# Interface swaps in an antibody Fv against a Bet v I/major latex protein

The target was a Bet v I/major latex protein domain-containing protein from Liliopsida: MKGTLCHELEVGLPAGELWEVYGTLRLAQLVVELVPHVLQKVDIVEGDGGVGTVLHLTFPAGDGPQYYKEKYVKVDDENRVKEATVVEGGYLEIGFLSFLVRLEIIDKEEGVSSIIRSTIEYEVDEEHAGNASIVNTAAVAAIAEAVSGHLMKEKNSASN

The starting antibody Fv was: VH: QVQLVQSGAEVKKPGSSVKVSCKASGGTFWVDRNSWVRQAPGQGLEYLGWIIGYNDEIKYNEKFKGRVTITADKSTSTAYMELSSLRSEDTAVYYCARGNGGFFGYYWFLEYWGQGTMVTVSS VL: DVVMTQSPLSLPVTLGQPASISCRSSQSVVNIFGITNLYWFQQRPGQSPRRLIYKGSNRDSGVPDRFSGSGSGTDFTLKISRVEAEDVGVYYCMQGKKNLPTFGQGTKLEIK

Here is the predicted structure of the unmutated complex.
Amino acid sequence: MKGTLCHELEVGLPAGELWEVYGTLRLAQLVVELVPHVLQKVDIVEGDGGVGTVLHLTFPAGDGPQYYKEKYVKVDDENRVKEATVVEGGYLEIGFLSFLVRLEIIDKEEGVSSIIRSTIEYEVDEEHAGNASIVNTAAVAAIAEAVSGHLMKEKNSASN
Amino acid sequence: QVQLVQSGAEVKKPGSSVKVSCKASGGTFWVDRNSWVRQAPGQGLEYLGWIIGYNDEIKYNEKFKGRVTITADKSTSTAYMELSSLRSEDTAVYYCARGNGGFFGYYWFLEYWGQGTMVTVSS
Amino acid sequence: DVVMTQSPLSLPVTLGQPASISCRSSQSVVNIFGITNLYWFQQRPGQSPRRLIYKGSNRDSGVPDRFSGSGSGTDFTLKISRVEAEDVGVYYCMQGKKNLPTFGQGTKLEIK
């Protein structure tokens, strides 16, 4: 069984400013700082933020797995697209055959505003098809709001 | 550090409505679950429902079907619970509580509690 | 609805002695990742509830280590290794699986 979910957030920030975070390892570092109830720790297993980078994500004690590893399979600075797929743990432990997050920064009004688009694409084996119900956009939405809010505060402080 | 502050005690007549507010400071109000729980005098805890502010997802206890309305105002970091068609058995302390959303979409921790709002329904 | 059943409902304890509270659910509260969605709350006289234990056995920050949660599947226990005067109150278990959460009836702990 295959599925796709999407969340979009319009932000009054230039796409380049957002991409400096979303397109680099700074995103994971900021998520740990800003939303520790979503992501407790990030360790770099391999790579420097480009394609092939592997991260070990540790989640706070809660109702999901303790960790999973993700691998960057696309980092396209020209089009501001980054894709990461789960390669160990997490969703793979409960019958998912694939789980990919695509992060996009889209110009809405050049130099002024952008859209943060977060897409989740997954496949669950038929034996575990009911487990697809746990997939939602809450984490990617929380990240988008927290990061954009943080960058807006920095921009406003600099203008004062 | 999340703090939840509720509106003050109310005395209501049967058949009327009450709206209790819960203002949050700290935390990520609109991604957290804002829950309402009540406790009648000398009785246990009873869950009324919850709302998630970022998408307005709502779940109600079917016992209160049609009488309870839960809302949130992200701009003021305030959740509301309104109970209509009040009866004497609705006399209770009404609590708001907040639980963080997890990475895997699980919602329920009730980590932070408000101070409670006494609602007395009497004729 | 998942029904949570506590026992005992009234628990008189001698100061300094252990206390044990049982909670049984009508269905498993273990999620698809194997995580126990079982919580314990303490309510002291005249106060709001306070979360003590989350996810079966994890103590919240500031909760003394004399409190411990254990169990699996449908049978859970809250233990207090040495009861202190400040432990007087009502204790509730709660299931937090996907559906609307439900509480046990409460256990009133008193010093005899």

The site combined a helical stretch from Ala138 to Ala146, loops around Val38 and from Phe59 to Pro65, strand residues Leu57 and Tyr68, and a patch including Tyr91, Ile94 and Ile134.

All structures and effects on binding were computed from a model's assessment of the interface, not measured. Binder residues carry H: (heavy) or L: (light) and are numbered sequentially along each chain; target residues have no prefix. Each mutant was made from the running best and compared with it, beginning with the starting design.

## 1. H:V31Y and H:Y107Q

These swaps enlarged H:Val31 in CDR-H1 and removed the ring of H:Tyr107 in CDR-H3. The starting Fv could not be placed reliably on the target, so neither residue had known partners. Predicted affinity was lower, and the mutant's equally uncertain position offered no explanation.

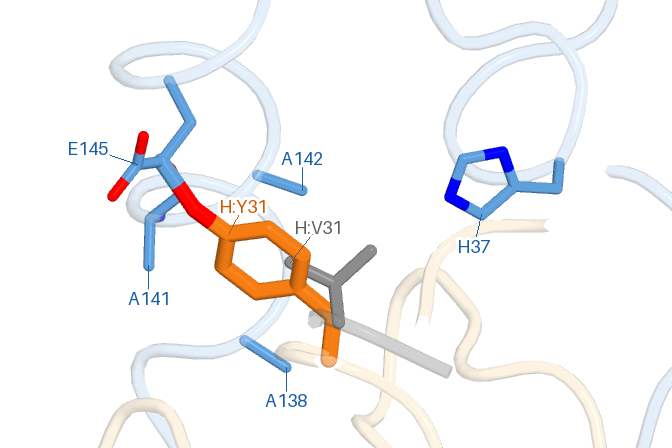
H:V31Y, with the old side chain gray, the new one orange, and target residues including His37, Ala138 and Glu145 blue. These views use one predicted model apiece and draw its polar contacts as dashes; the description keeps to bonds found in a majority of the models.

## 2. L:F33M

Flexible methionine replaced the ring of L:Phe33 in CDR-L1, whose contacts were unknown. The modelled interaction got weaker. No dependable binding arrangement emerged to show why.

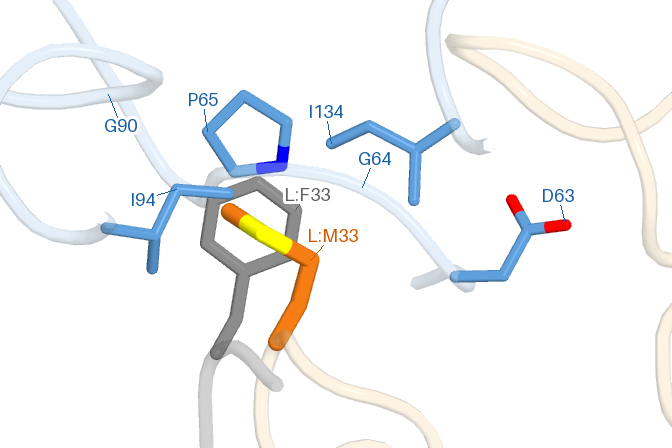
L:F33M near target Pro65, Ile94 and Ile134.

## 3. L:I32T

Neighbouring L:Ile32, also without known partners, became threonine, which is branched too but smaller and more polar. This lowered predicted affinity. Reduced hydrophobicity may have mattered, but the complex remained undefined.

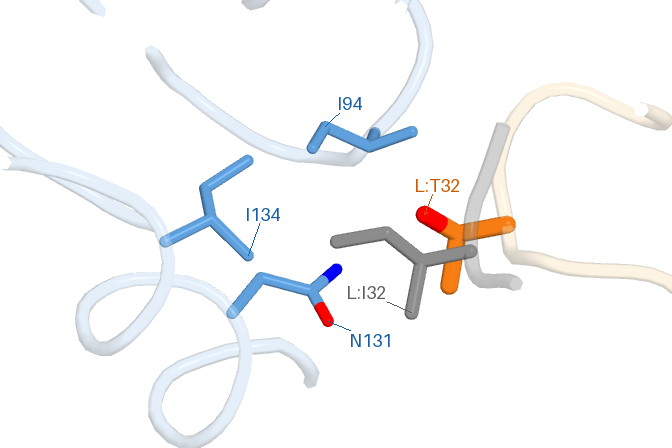
L:I32T with target Ile94, Asn131 and Ile134.

## 4. L:N31K and L:K98Y

This mutant added a positive charge to CDR-L1 and exchanged one in CDR-L3 for a ring, both at positions with undetermined contacts. The modelled interaction weakened. Neither swap could be singled out, and the Fv still had no settled position.

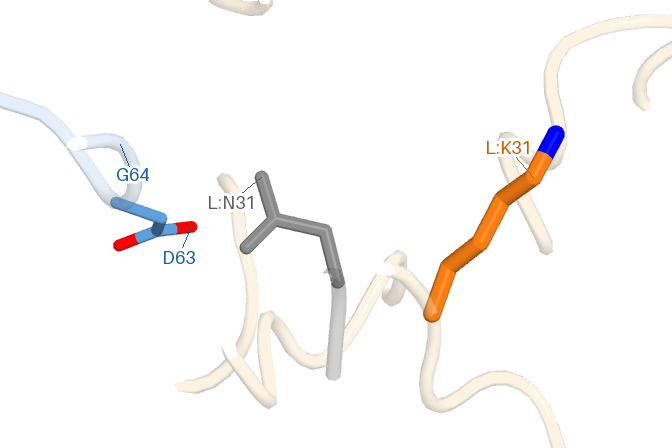
L:N31K beside target Asp63 and Gly64.

## 5. H:F103M and L:F33N

H:Phe103 in CDR-H3 became methionine and L:Phe33 became polar asparagine; what either ring touched was unknown. Predicted affinity fell, with no trustworthy contacts to account for it.

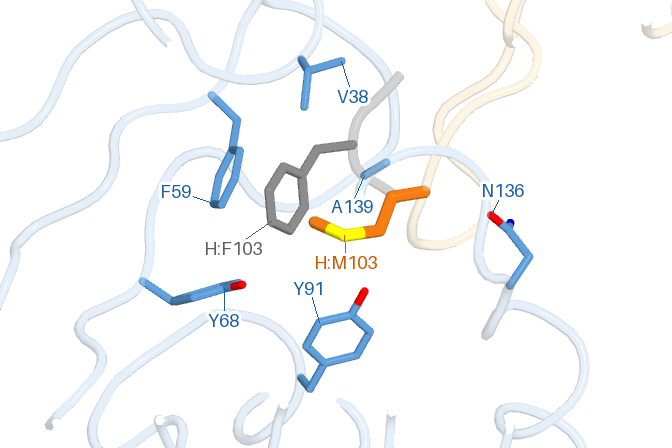
H:F103M among target Val38, Phe59 and Tyr68.

## 6. L:F33H

Histidine gave the still unplaced L:Phe33 position a smaller, more polar ring. The result was a weaker modelled interaction. Although the geometry stayed uncertain, keeping a ring was apparently not sufficient.

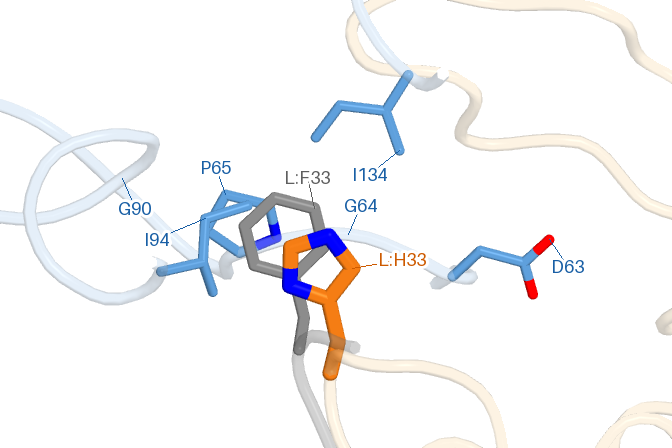
L:F33H with target Pro65, Gly90 and Ile94.

## 7. H:F104L and L:I32N

Leucine replaced H:Phe104 in CDR-H3 and asparagine replaced L:Ile32, neither of which had assignable contacts. Predicted affinity was again lower. The uncertain complex suggested no cause, and the starting design remained the running best.

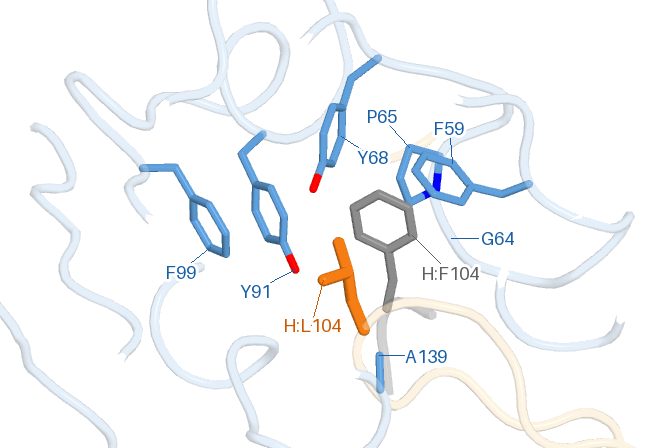
H:F104L near target Phe59, Pro65, Tyr68 and Tyr91.

## 8. H:Y106F and L:F33W

H:Tyr106 in CDR-H3 lost its hydroxyl and L:Phe33 grew into tryptophan; their earlier partners were unknown. The modelled interaction got far stronger, and both swaps were carried forward.

The Fv now took a defined position. L:Trp33 lay against Gly64, Pro65, Gly90, Tyr91, Ile94 and Ile134, while H:Phe106 made no consistent target contact. A broad indole suits a surface of proline, glycine and hydrophobic side chains and may have anchored CDR-L1, though the swaps were not tested separately.

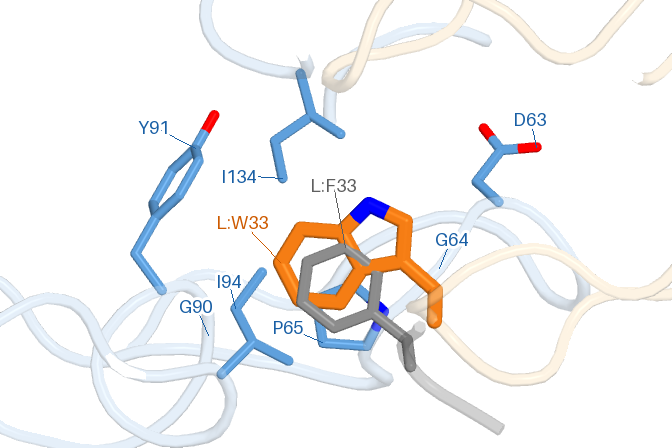
L:F33W with target Pro65, Tyr91, Ile94 and Ile134.

## 9. H:T28I and H:F103W

Isoleucine replaced H:Thr28 in CDR-H1, which had grazed Val35 and His37. Tryptophan replaced H:Phe103, which had rested against Val38, Phe59, Tyr68 and Ala139. Predicted affinity rose, making this mutant the running best.

H:Ile28 reached Glu145 and Ala146. H:Trp103 kept the old partners, added Leu39, Leu57 and Ile143, and made a hydrogen bond to Tyr68 and a backbone hydrogen bond with Asp63. Fuller occupation of this hydrophobic pocket and the new helix contact could both have contributed.

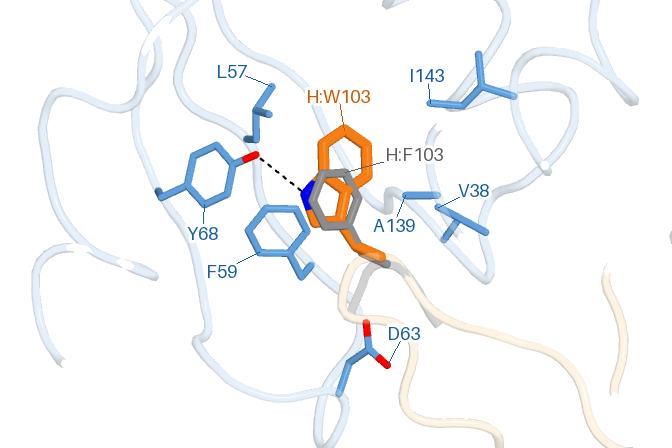
H:F103W among target Val38, Leu57, Phe59, Tyr68 and Ile143.

## 10. H:F104L and H:G105Y

H:Phe104, swapped here for leucine, had contacted Phe59, Pro65, Tyr68 and Tyr91, with a backbone hydrogen bond to Asn136. H:Gly105, swapped for tyrosine, had only brushed Asn136 and Ala138. The modelled interaction became far weaker.

The Fv lost its defined placement. Removing the ring at H:104 could have cost packing, while a bulky replacement for glycine could have crowded the target or distorted the loop.

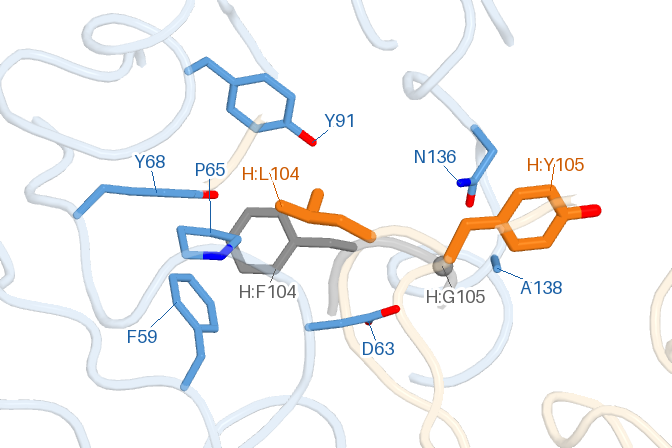
H:F104L and H:G105Y with target Phe59, Tyr68, Asn136 and Ala138.

## 11. H:F104Y

This swap added only a hydroxyl to H:Phe104, which sat among Phe59, Pro65, Tyr68 and Tyr91. Predicted affinity dropped sharply.

H:Tyr104 kept those neighbours and added Gly64, but the backbone hydrogen bond to Asn136 disappeared. The pocket may have had no room or suitable partner for a hydroxyl, which is costly to bury unpaired.

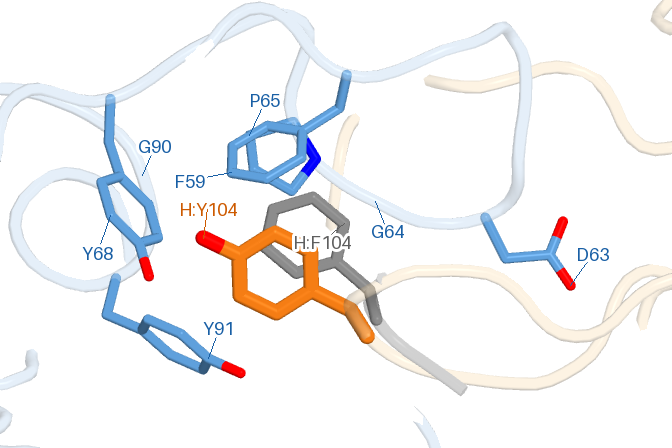
H:F104Y among target Phe59, Gly64, Pro65, Tyr68 and Tyr91.

## 12. H:G101V and L:I35V

Valine replaced both H:Gly101 in CDR-H3, which had skimmed His37 and Val38, and L:Ile35 in CDR-L1, which had leaned on Gly62 and Gly64. The modelled interaction strengthened, and both swaps joined the running best.

H:Val101 met Ala138, while L:Val35 retained only Gly62. Elsewhere, H:Ile28 traded Ala146 for Ala142, H:Val31 gained Ala138, H:Trp108 gained Gly62, and H:Trp103 lost Ala139. The pair may have reseated the loops more snugly on the alanine-rich helix and glycine-rich loop.

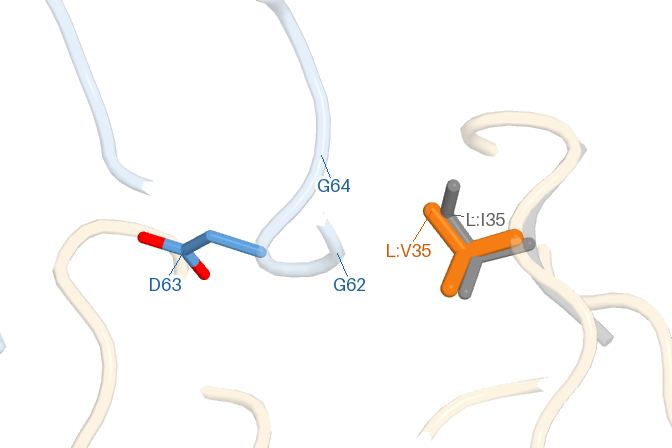
L:I35V beside target Gly62, Asp63 and Gly64.

## 13. H:W30S and H:W103F

Serine replaced H:Trp30 in CDR-H1, which had lain against Glu145. H:Trp103, with its hydrophobic pocket and hydrogen bonds to Asp63 and Tyr68, reverted to phenylalanine. This mutant had lower predicted affinity.

H:Ser30 hydrogen-bonded to Glu145. H:Phe103 regained Ala139 but gave up Leu39, Ile143 and the hydrogen bonds, and H:Ile28, H:Val31 and H:Phe106 also lost contacts. The new polar bond probably could not offset the reduced packing, though either swap might have been responsible.

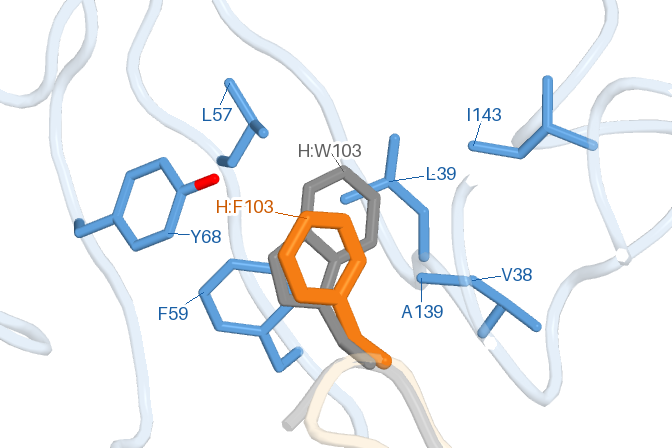
H:W103F with target Leu39, Phe59, Tyr68 and Ile143.

## 14. H:F106Q

H:Phe106, which by now rested on Ile134, became glutamine. Predicted affinity was higher, and the swap was kept.

H:Gln106 made only glancing contact with Asp63, so the contacts did not explain the gain. A polar side chain may have better suited a partly exposed position.

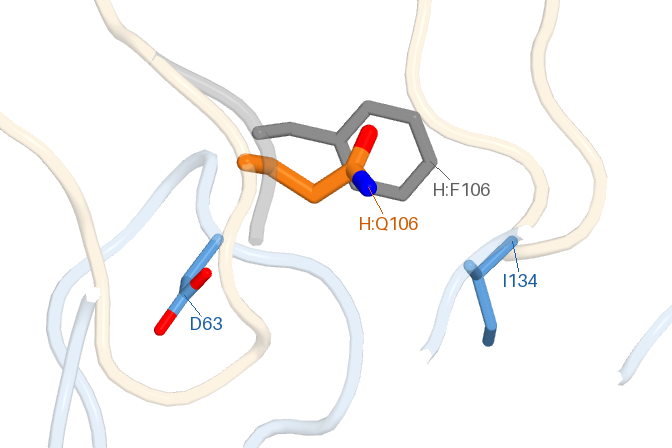
H:F106Q with target Asp63 and Ile134.

## 15. H:F104I

Branched isoleucine replaced H:Phe104, then touching Phe59, Asp63, Pro65, Tyr68 and Tyr91. A much weaker modelled interaction followed.

H:Ile104 reached only Pro65 and Tyr91. Together with the tyrosine mutant, this suggested that the pocket needed a flat, nonpolar ring, and that neither hydrophobicity nor aromaticity alone sufficed.

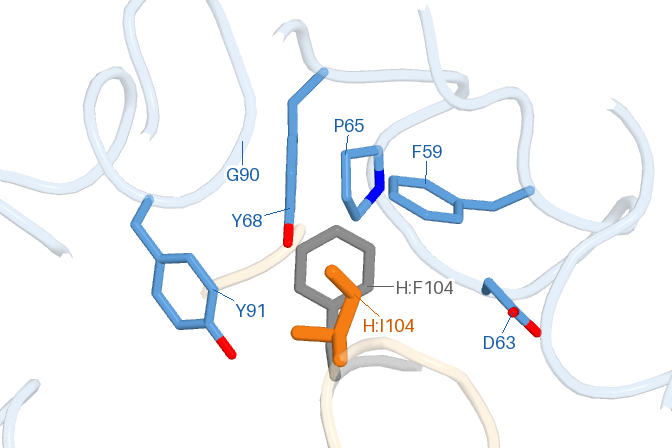
H:F104I among target Phe59, Pro65, Tyr68 and Tyr91.

## 16. L:W33F and L:V35K

L:Trp33, covering Pro65, Gly90, Tyr91, Ile94 and Ile134, returned to phenylalanine, and L:Val35, against Gly62, became lysine. Predicted affinity declined.

L:Phe33 picked up Gly64 but no longer reached Gly90 or Tyr91, and L:Lys35 touched Gly64 instead of Gly62. The smaller ring probably spanned the patch less well, although the added charge could also have contributed.

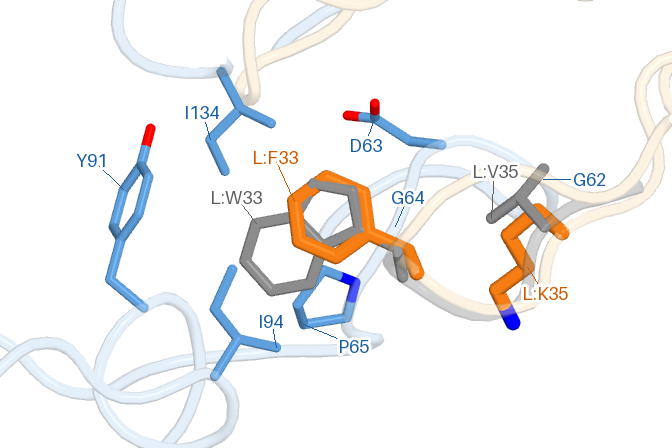
L:W33F and L:V35K with target Gly62, Gly64, Pro65 and Tyr91.

## 17. H:W103F and L:N58M

Phenylalanine again replaced H:Trp103, which had contacted Val38, Leu39, Leu57, Phe59, Asp63, Tyr68 and Ile143. Methionine replaced L:Asn58 in CDR-L2, which had lightly touched Ala61 and Gly62. Predicted affinity was essentially unchanged, and neither swap was kept.

H:Phe103 lost Leu39, Ile143 and the hydrogen bonds, while L:Met58 settled against Ala61. That contact may have offset a loss, or the smaller ring may have cost little.

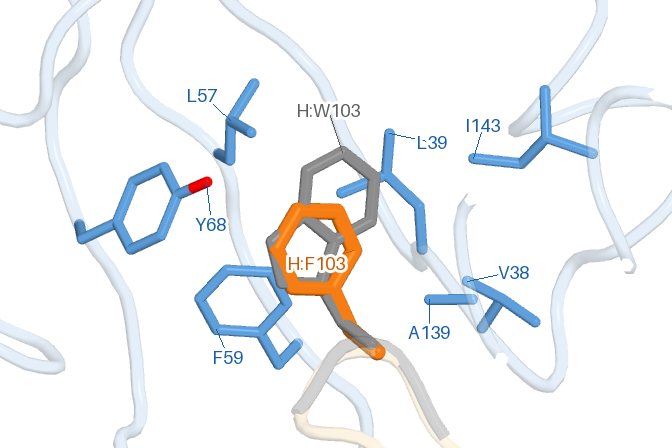
H:W103F near target Val38, Leu39, Leu57 and Ile143.

## The overall best and what the target favored

Mutant 14 was the best design, with far higher predicted affinity than the start. It carried H:T28I, H:G101V, H:F103W, H:Y106Q, L:F33W and L:I35V.

Its sequence was: VH: QVQLVQSGAEVKKPGSSVKVSCKASGGIFWVDRNSWVRQAPGQGLEYLGWIIGYNDEIKYNEKFKGRVTITADKSTSTAYMELSSLRSEDTAVYYCARGNVGWFGQYWFLEYWGQGTMVTVSS VL: DVVMTQSPLSLPVTLGQPASISCRSSQSVVNIWGVTNLYWFQQRPGQSPRRLIYKGSNRDSGVPDRFSGSGSGTDFTLKISRVEAEDVGVYYCMQGKKNLPTFGQGTKLEIK

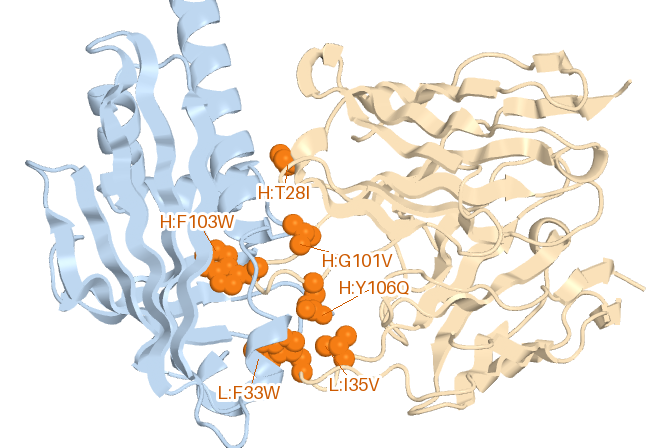
The whole final complex, with the target pale blue, the binder pale orange and side chains differing from the start as orange spheres.

The predictions favored an aromatic core drawn from CDR-H3 and CDR-L1. The clearest preference was phenylalanine at H:104, among Phe59, Pro65, Tyr68 and Tyr91. Tryptophan appeared to suit both L:33, spanning Pro65 to Ile134, and H:103, reaching Leu39 and Ile143. Both tryptophans arrived in paired swaps, however, and phenylalanine at H:103 was tolerated alongside L:Met58.

Around that core, the favored design set compact hydrophobic residues against the helix (H:Ile28, H:Val31 and H:Val101) and against Gly62 (L:Val35), with L:Ile32 on Asn131 and Ile134. Glutamine was preferred to phenylalanine at H:106. Modelled polar support came from H:Tyr54 bonding to the Ala138 backbone, the H:Gly105 backbone bonding to Asn136, and a salt bridge between framework H:Lys74 and Glu145.

The predictions argued most strongly against a hydroxyl or an aliphatic side chain at H:104. They also disfavored methionine or histidine at L:33 and polar replacements at L:32. Bulk at H:105 remained suspect, having been tried only together with a swap at H:104.